The target is a PaaI family thioesterase from a Syntrophomonadaceae bacterium.

Target sequence: MEKQPVARDCFICGWNNEISMKADYYNDVEAGQVFTEVTIPSYGDGWPGIAHGGIVAALLDETSYRSIWLDGNYQRVMATAEMDVRFLRPTPTGQTLKAVGWTVEMDDVQAQVIAEIRLLDGTVTARCKGLLLKPSEAFLEKCNYEAEISVWKVRED

Starting nanobody, numbered sequentially along the chain: QVQLVESGGGLAKPGGSLRLSCVATGTDGWIYSMGWYRQAPGKDRELVAEIIMLSLPRYADSVKGRFTISRDDAKNAVYLQMSDLKSEDTAVYYCNIRVRDTRSWSPDLDSYWGQGTRVTVSS

Co-folded model of the target and the binder:
Amino acid sequence: MEKQPVARDCFICGWNNEISMKADYYNDVEAGQVFTEVTIPSYGDGWPGIAHGGIVAALLDETSYRSIWLDGNYQRVMATAEMDVRFLRPTPTGQTLKAVGWTVEMDDVQAQVIAEIRLLDGTVTARCKGLLLKPSEAFLEKCNYEAEISVWKVRED
Amino acid sequence: QVQLVESGGGLAKPGGSLRLSCVATGTDGWIYSMGWYRQAPGKDRELVAEIIMLSLPRYADSVKGRFTISRDDAKNAVYLQMSDLKSEDTAVYYCNIRVRDTRSWSPDLDSYWGQGTRVTVSS
């Protein structure tokens, strides 16, 4: 399965961020899904041993977003406009989780995306539905998008 | 009701060309992928080429550089331009689409197949 590139400073995947989860994402083109196996570190706690809901939401946001790259077009850029998060069970910190994301529909300017966080036994602890929109050219210039993506790389094992 | 209508098969000589066409009708969802598979006598069906989502096509190694897949979104059509045909390309070619139900939050993809169009490459 193809491994996706990671950003420099992203809290979920970043290769140059000391507090990043350093999640590695893989394309499962046959299933139409992206996935990662990742551990939320203890500094992501809300209640002791339980991930803060905002950290859970950040992992869901990243996972659902990365589904738009399943075809290998990593130049495609969108921004999360809306996210509906459902917290079904406590998500533990300190153990391996599986996050899975997929695109419900997409065109050149928008995508509807879903992600789930699962325990390794398959229990879903949280899920989201997201709406992604293509940002304006002015926004991309302001955030220096071209320079940012130029340092993305596939993380070495 | 989803229907896939294939055309363009037939007989070719080695080094020749054929163009396969497939038109999808009756889809009620988002087409995740469109592509072509083939099955030679006594072999399993195998992927030839597909277009995943909006991006670059994927090809089997055996056809890279010789076959080109393309799609026409207005017609819900997918095409396979086959060039430099070889005897090992002889097979029944099947159009395939995979569709995600936009009304469901399931990750499942529904697969639909054409009836097949025969390609024969012989000297």

All structures and outcomes here are computed predictions, and none has been confirmed by experiment.

What does R58W/R100Q, which replaces arginines in the binder's CDR2 and CDR3 loops, do to the starting design?

Result: Predicted affinity is much lower. Binder Arg58 forms a salt bridge with target Glu30, while binder Arg100 hydrogen-bonds to the target backbone at Gly32 and Thr103 and lies against Trp102 and Val104. The variant cannot be placed reliably. Tryptophan cannot form a salt bridge and glutamine has less reach than arginine, so either change could be responsible.

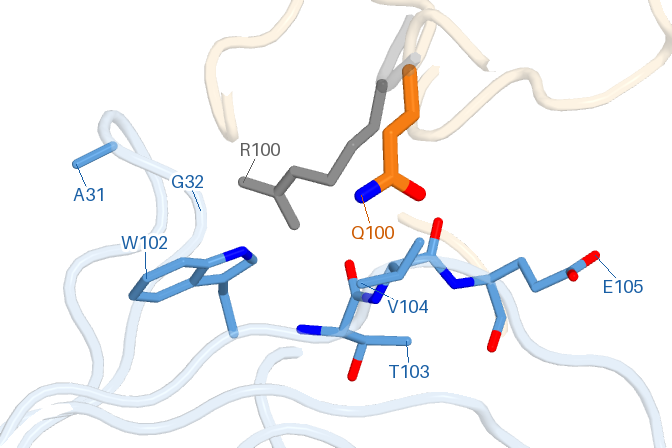
R100Q is overlaid on the earlier pose, with the old side chain gray, the new one orange, and target residues including Gly32, Trp102 and Thr103 blue. Here and below, any dashes link polar atoms that lie close in one sampled model; the discussion ignores those that don't recur across predictions.

How does the binder fare with S106T/L109Y, enlarging two CDR3 side chains?

Result: The modelled interface deteriorates sharply. Binder Ser106 only grazes target Trp102, and binder Leu109 skims target Glu30, Ala31 and Gly32, yet the variant has no dependable pose. Added bulk may fit poorly, though such light contacts explain little.

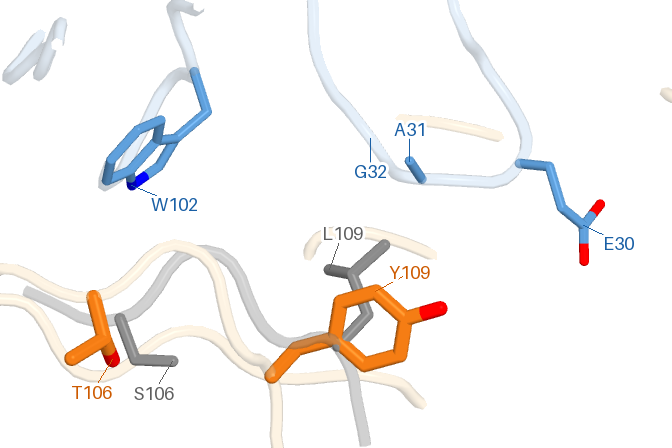
S106T/L109Y is shown with target Glu30, Ala31, Gly32 and Trp102.

What happens when Y32K puts lysine into CDR1?

Result: Predicted affinity is lower. Binder Tyr32 hydrogen-bonds to the backbone of target Val29 and rests on target Gly32. With lysine, the binder's placement is uncertain. A flat ring probably covers the backbone at glycine better than a flexible, charged chain does.

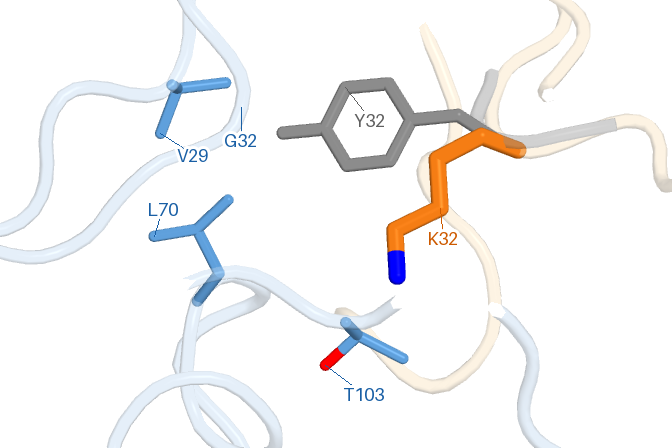
Y32K is overlaid on the earlier pose beside target Val29, Gly32, Leu70 and Thr103.

What about L109N, a polar side chain of roughly leucine's size?

Result: Predicted affinity is far lower. Leucine's faint contact with the target's Glu30 to Gly32 stretch gives way to an unresolved pose. That contact hardly accounts for the loss; perhaps leucine supports the shape of CDR3.

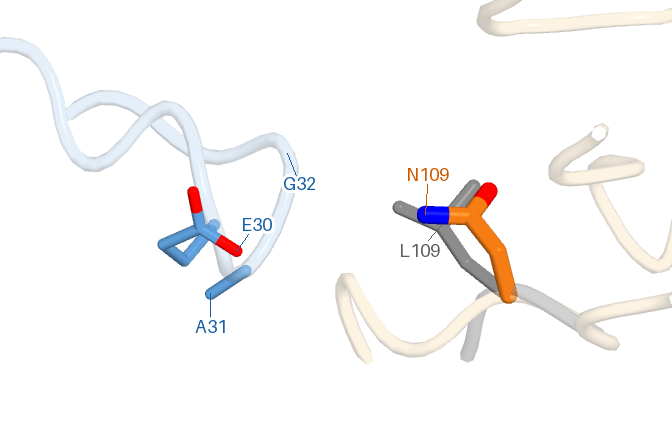
L109N is laid onto the earlier pose near target Glu30, Ala31 and Gly32.

Where does Y32T/P107D take the design?

Result: The modelled interface deteriorates greatly. The binder gives up both the Tyr32 ring and Pro107, which sits against target Gln33 and Trp102, and no clear arrangement emerges. Aspartate may suit that aromatic surface less than proline's rigid ring does, but this trial cannot separate the changes.

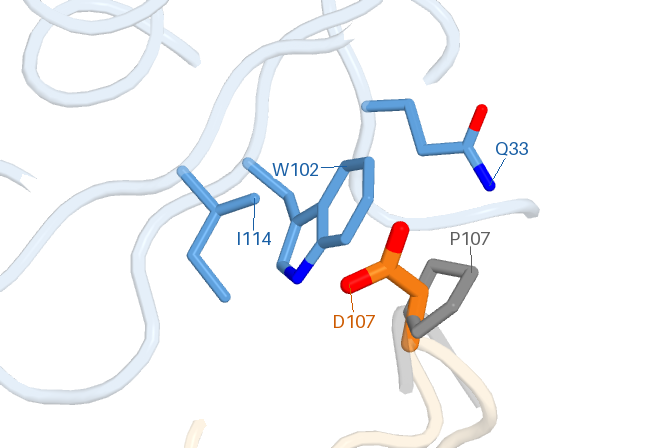
P107D is overlaid on the earlier pose with target Gln33, Trp102 and Ile114.

How does a hydrophobic replacement, R100L, compare with arginine?

Result: Predicted affinity is much lower. Leucine could in principle lie against target Trp102 and Val104, but its side chain cannot supply arginine's hydrogen bonds to the target backbone. Their absence may be why the complex becomes uncertain.

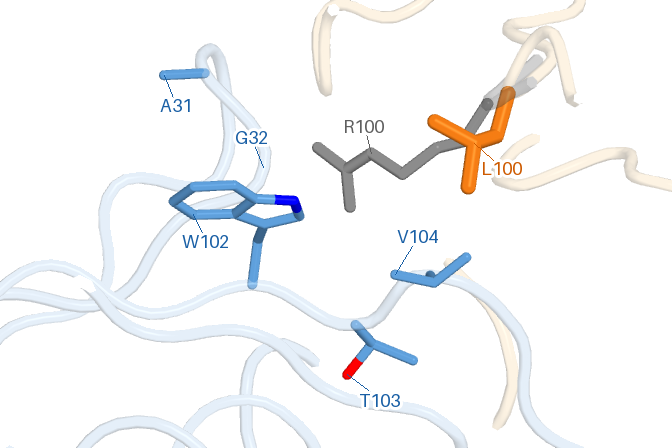
R100L is set on the earlier pose among target Gly32, Trp102, Thr103 and Val104.

And R100M, with a longer, more flexible side chain?

Result: The modelled interface deteriorates severely. Methionine resembles arginine's hydrocarbon stem without its charged tip, and it yields no reliable pose. Together with leucine, it suggests that packing alone is insufficient here.

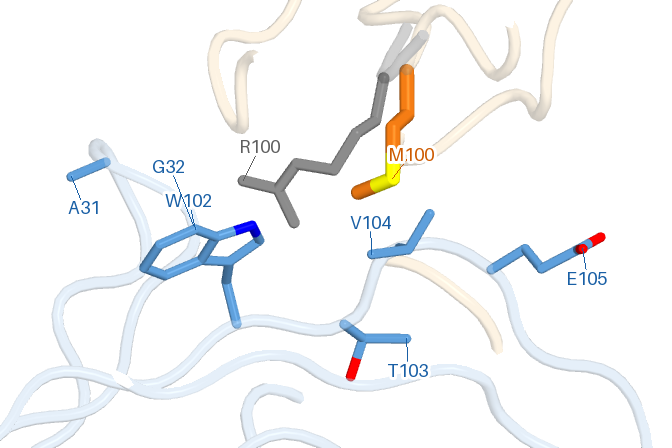
R100M is overlaid on the earlier pose near target Gly32 and Trp102 through Glu105.

What follows from I52N in CDR2?

Result: Predicted affinity falls steeply. Binder Ile52 nestles against target Val29, whereas the asparagine variant has no well-defined placement. A polar amide is probably a poor partner for valine's hydrocarbon surface.

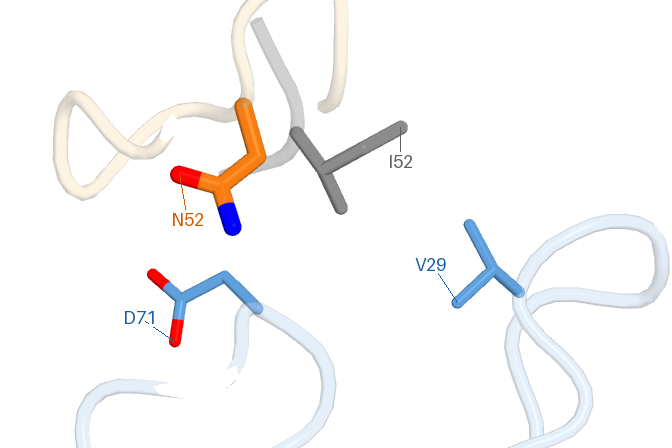
I52N is laid onto the earlier pose beside target Val29 and Asp71.

What does CDR3 make of T102D/S106M?

Result: The modelled interface deteriorates markedly, leaving the starting design as the running best. Binder Thr102 contacts target Val104 and Glu105, and binder Ser106 brushes target Trp102. The new contacts cannot be trusted. Aspartate might repel target Glu105, or methionine might crowd the loop.

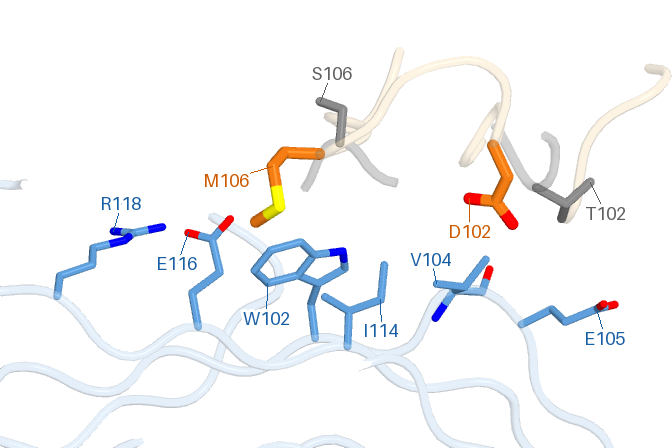
T102D/S106M is overlaid on the earlier pose with target residues including Trp102, Val104 and Glu105.

How does W30L/T102P, spanning CDR1 and CDR3, turn out?

Result: Predicted affinity is higher, and both changes enter the running best. Binder Trp30 lies along target Thr103, Val104 and Glu105 and hydrogen-bonds to the backbone of Met106. Its replacement, Leu30, keeps the Thr103 contact and forms a backbone-to-backbone hydrogen bond with target Val104. Binder Pro102 retains threonine's contact with Val104 but not Glu105, and binder Arg100 loses its bond to target Thr103. The smaller leucine may let the backbones approach, and proline may stiffen CDR3, but neither change is tested alone.

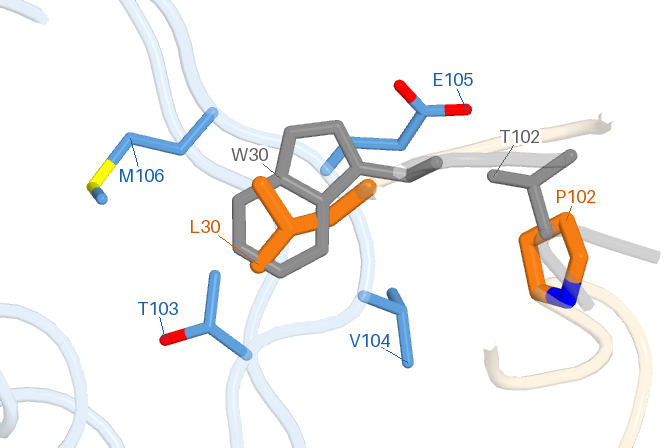
W30L/T102P is shown with target Thr103, Val104, Glu105 and Met106.

On this running best, what is the effect of L109E?

Result: Predicted affinity is far lower. Leucine only skirts target Glu30, Ala31 and Gly32, and glutamate leaves the pose in doubt. Repulsion from Glu30 is possible, but neutral asparagine also does poorly, so losing leucine's hydrophobic shape is the likelier shared cause.

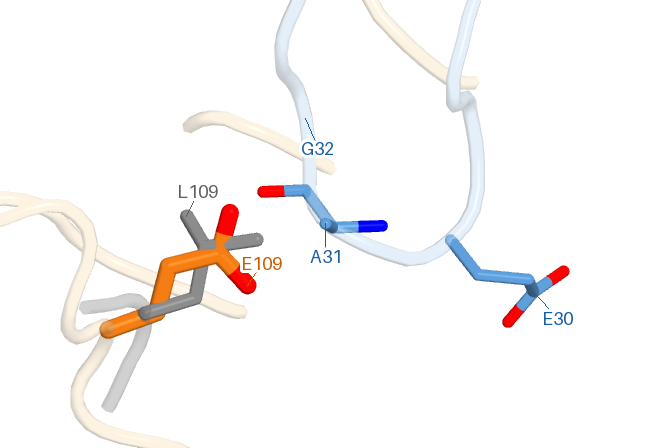
L109E is set on the earlier pose near target Glu30, Ala31 and Gly32.

What should we expect from S55R/P107V?

Result: The modelled interface deteriorates sharply. In the running best, binder Ser55 hydrogen-bonds to target Asp71, and binder Pro107 meets target Gln33 and Trp102. Although arginine could pair with aspartate, no convincing complex appears. Its bulk or the loss of proline's constraint could be at fault.

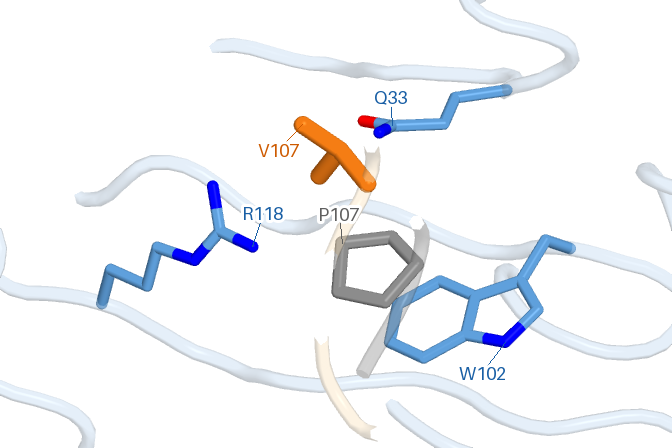
P107V is overlaid on the earlier pose beside target Gln33, Trp102 and Arg118.

How does D28E/R103H compare with the running best?

Result: The modelled interface improves, and both changes are carried forward. Binder position 28 makes no lasting target contact with either acid. Binder Arg103 makes none either, and the histidine replacing it only grazes target Lys129. These contacts do not explain the gain.

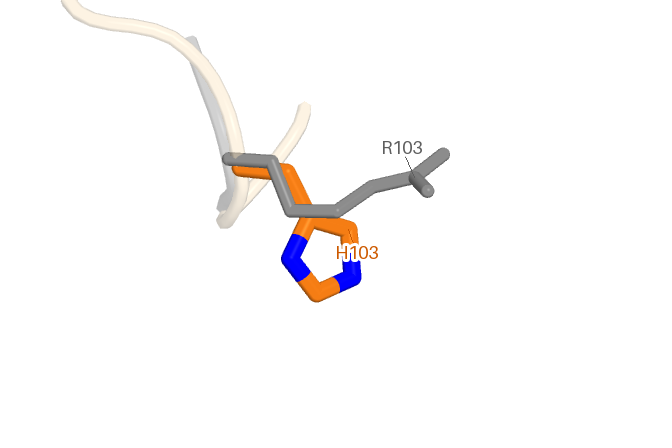
R103H is shown with no target residue close enough to draw.

What happens when S106Y adds an aromatic ring to CDR3?

Result: Predicted affinity is much lower. Tyrosine, like serine, makes only glancing contact with target Trp102, so the contacts leave the cause open. Every trial that enlarges this serine does poorly, hinting at limited room, though only this one changes it alone.

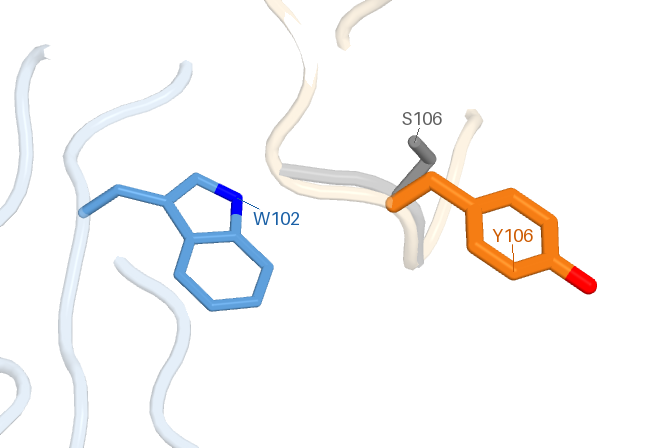
S106Y is shown beside target Trp102.

Where does Y32D/L54Q lead, with more polar residues in CDR1 and CDR2?

Result: The modelled interface deteriorates greatly. Binder Tyr32 engages target Val29 and Gly32, while binder Leu54 touches target Met106 and hydrogen-bonds through its own backbone to target Asp71. The variant has no settled placement. The earlier Y32K trial makes the missing ring a plausible cause.

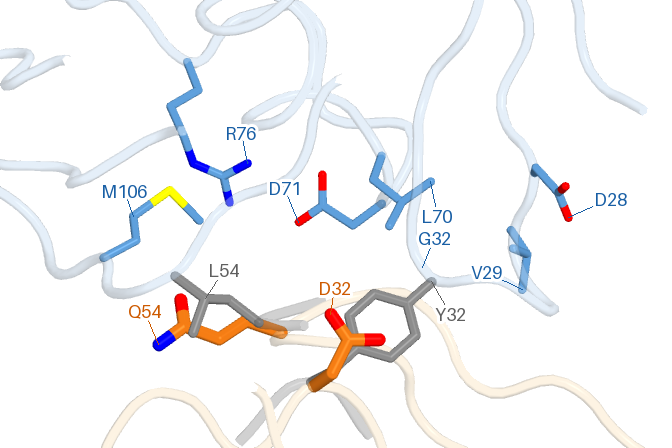
Y32D/L54Q is shown with target residues including Val29, Gly32, Asp71, Arg76 and Met106.

What does L54Q do by itself?

Result: Predicted affinity is higher, and the change joins the running best. Binder Gln54 keeps the backbone bond to target Asp71 and trades contact with target Met106 for a hydrogen bond to target Arg76, whose charged tip plausibly suits the amide oxygen. Binder Ser55 and Leu56 gain packing against target Asp71 and Val29, respectively. Binder Arg100 regains its bond to the backbone of target Thr103, while binder Met53 loses contact with that residue. This points to Y32D as the damaging change in the previous trial.

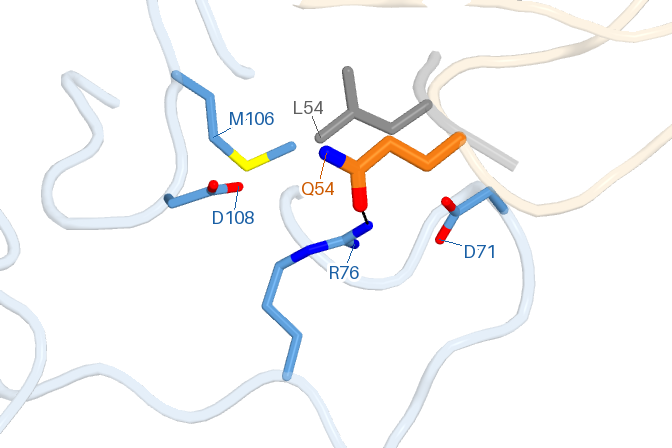
L54Q is shown with target Asp71, Arg76, Met106 and Asp108.

The overall best design carries D28E/W30L/L54Q/T102P/R103H, and its predicted affinity is far higher than that of the start.

Final sequence: QVQLVESGGGLAKPGGSLRLSCVATGTEGLIYSMGWYRQAPGKDRELVAEIIMQSLPRYADSVKGRFTISRDDAKNAVYLQMSDLKSEDTAVYYCNIRVRDPHSWSPDLDSYWGQGTRVTVSS

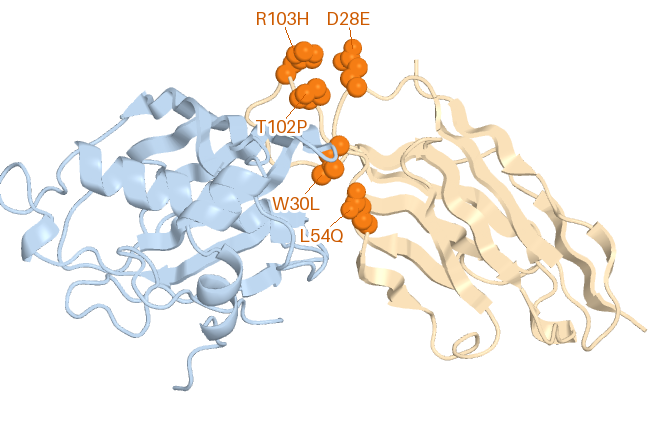
The final complex shows the target in pale blue and the binder in pale orange, with changed side chains as orange spheres.

What, then, does this target want from a binder? The predictions favor hydrogen bonds to its exposed backbone, surrounded by close packing. The clearest cases are arginine at binder position 100, which in the final model reaches the backbone of target Ala31, Gly32 and Thr103, and tyrosine at 32, against target Val29 and Gly32.

In CDR2, they favor hydrophobic Ile52 against target Val29 and polar Gln54 facing target Arg76. The final model also keeps binder Met53 against target Ile68, Leu70 and Met106, binder Ser55 bonded to target Asp71, and binder Arg58 paired with target Glu30. In CDR3, Trp105 covers target Ile114 and Lys129, and Pro107 rests on target Trp102. None of these last five binder residues is tested individually, and the binder's Leu30 with Pro102, and Glu28 with His103, are supported only as pairs.

The predictions argue against hydrophobic substitutes for binder Arg100, charged ones for Tyr32, polar ones for Ile52 or Leu109, and bulk at Ser106. Even positions that scarcely meet the target can matter greatly to the modelled interface.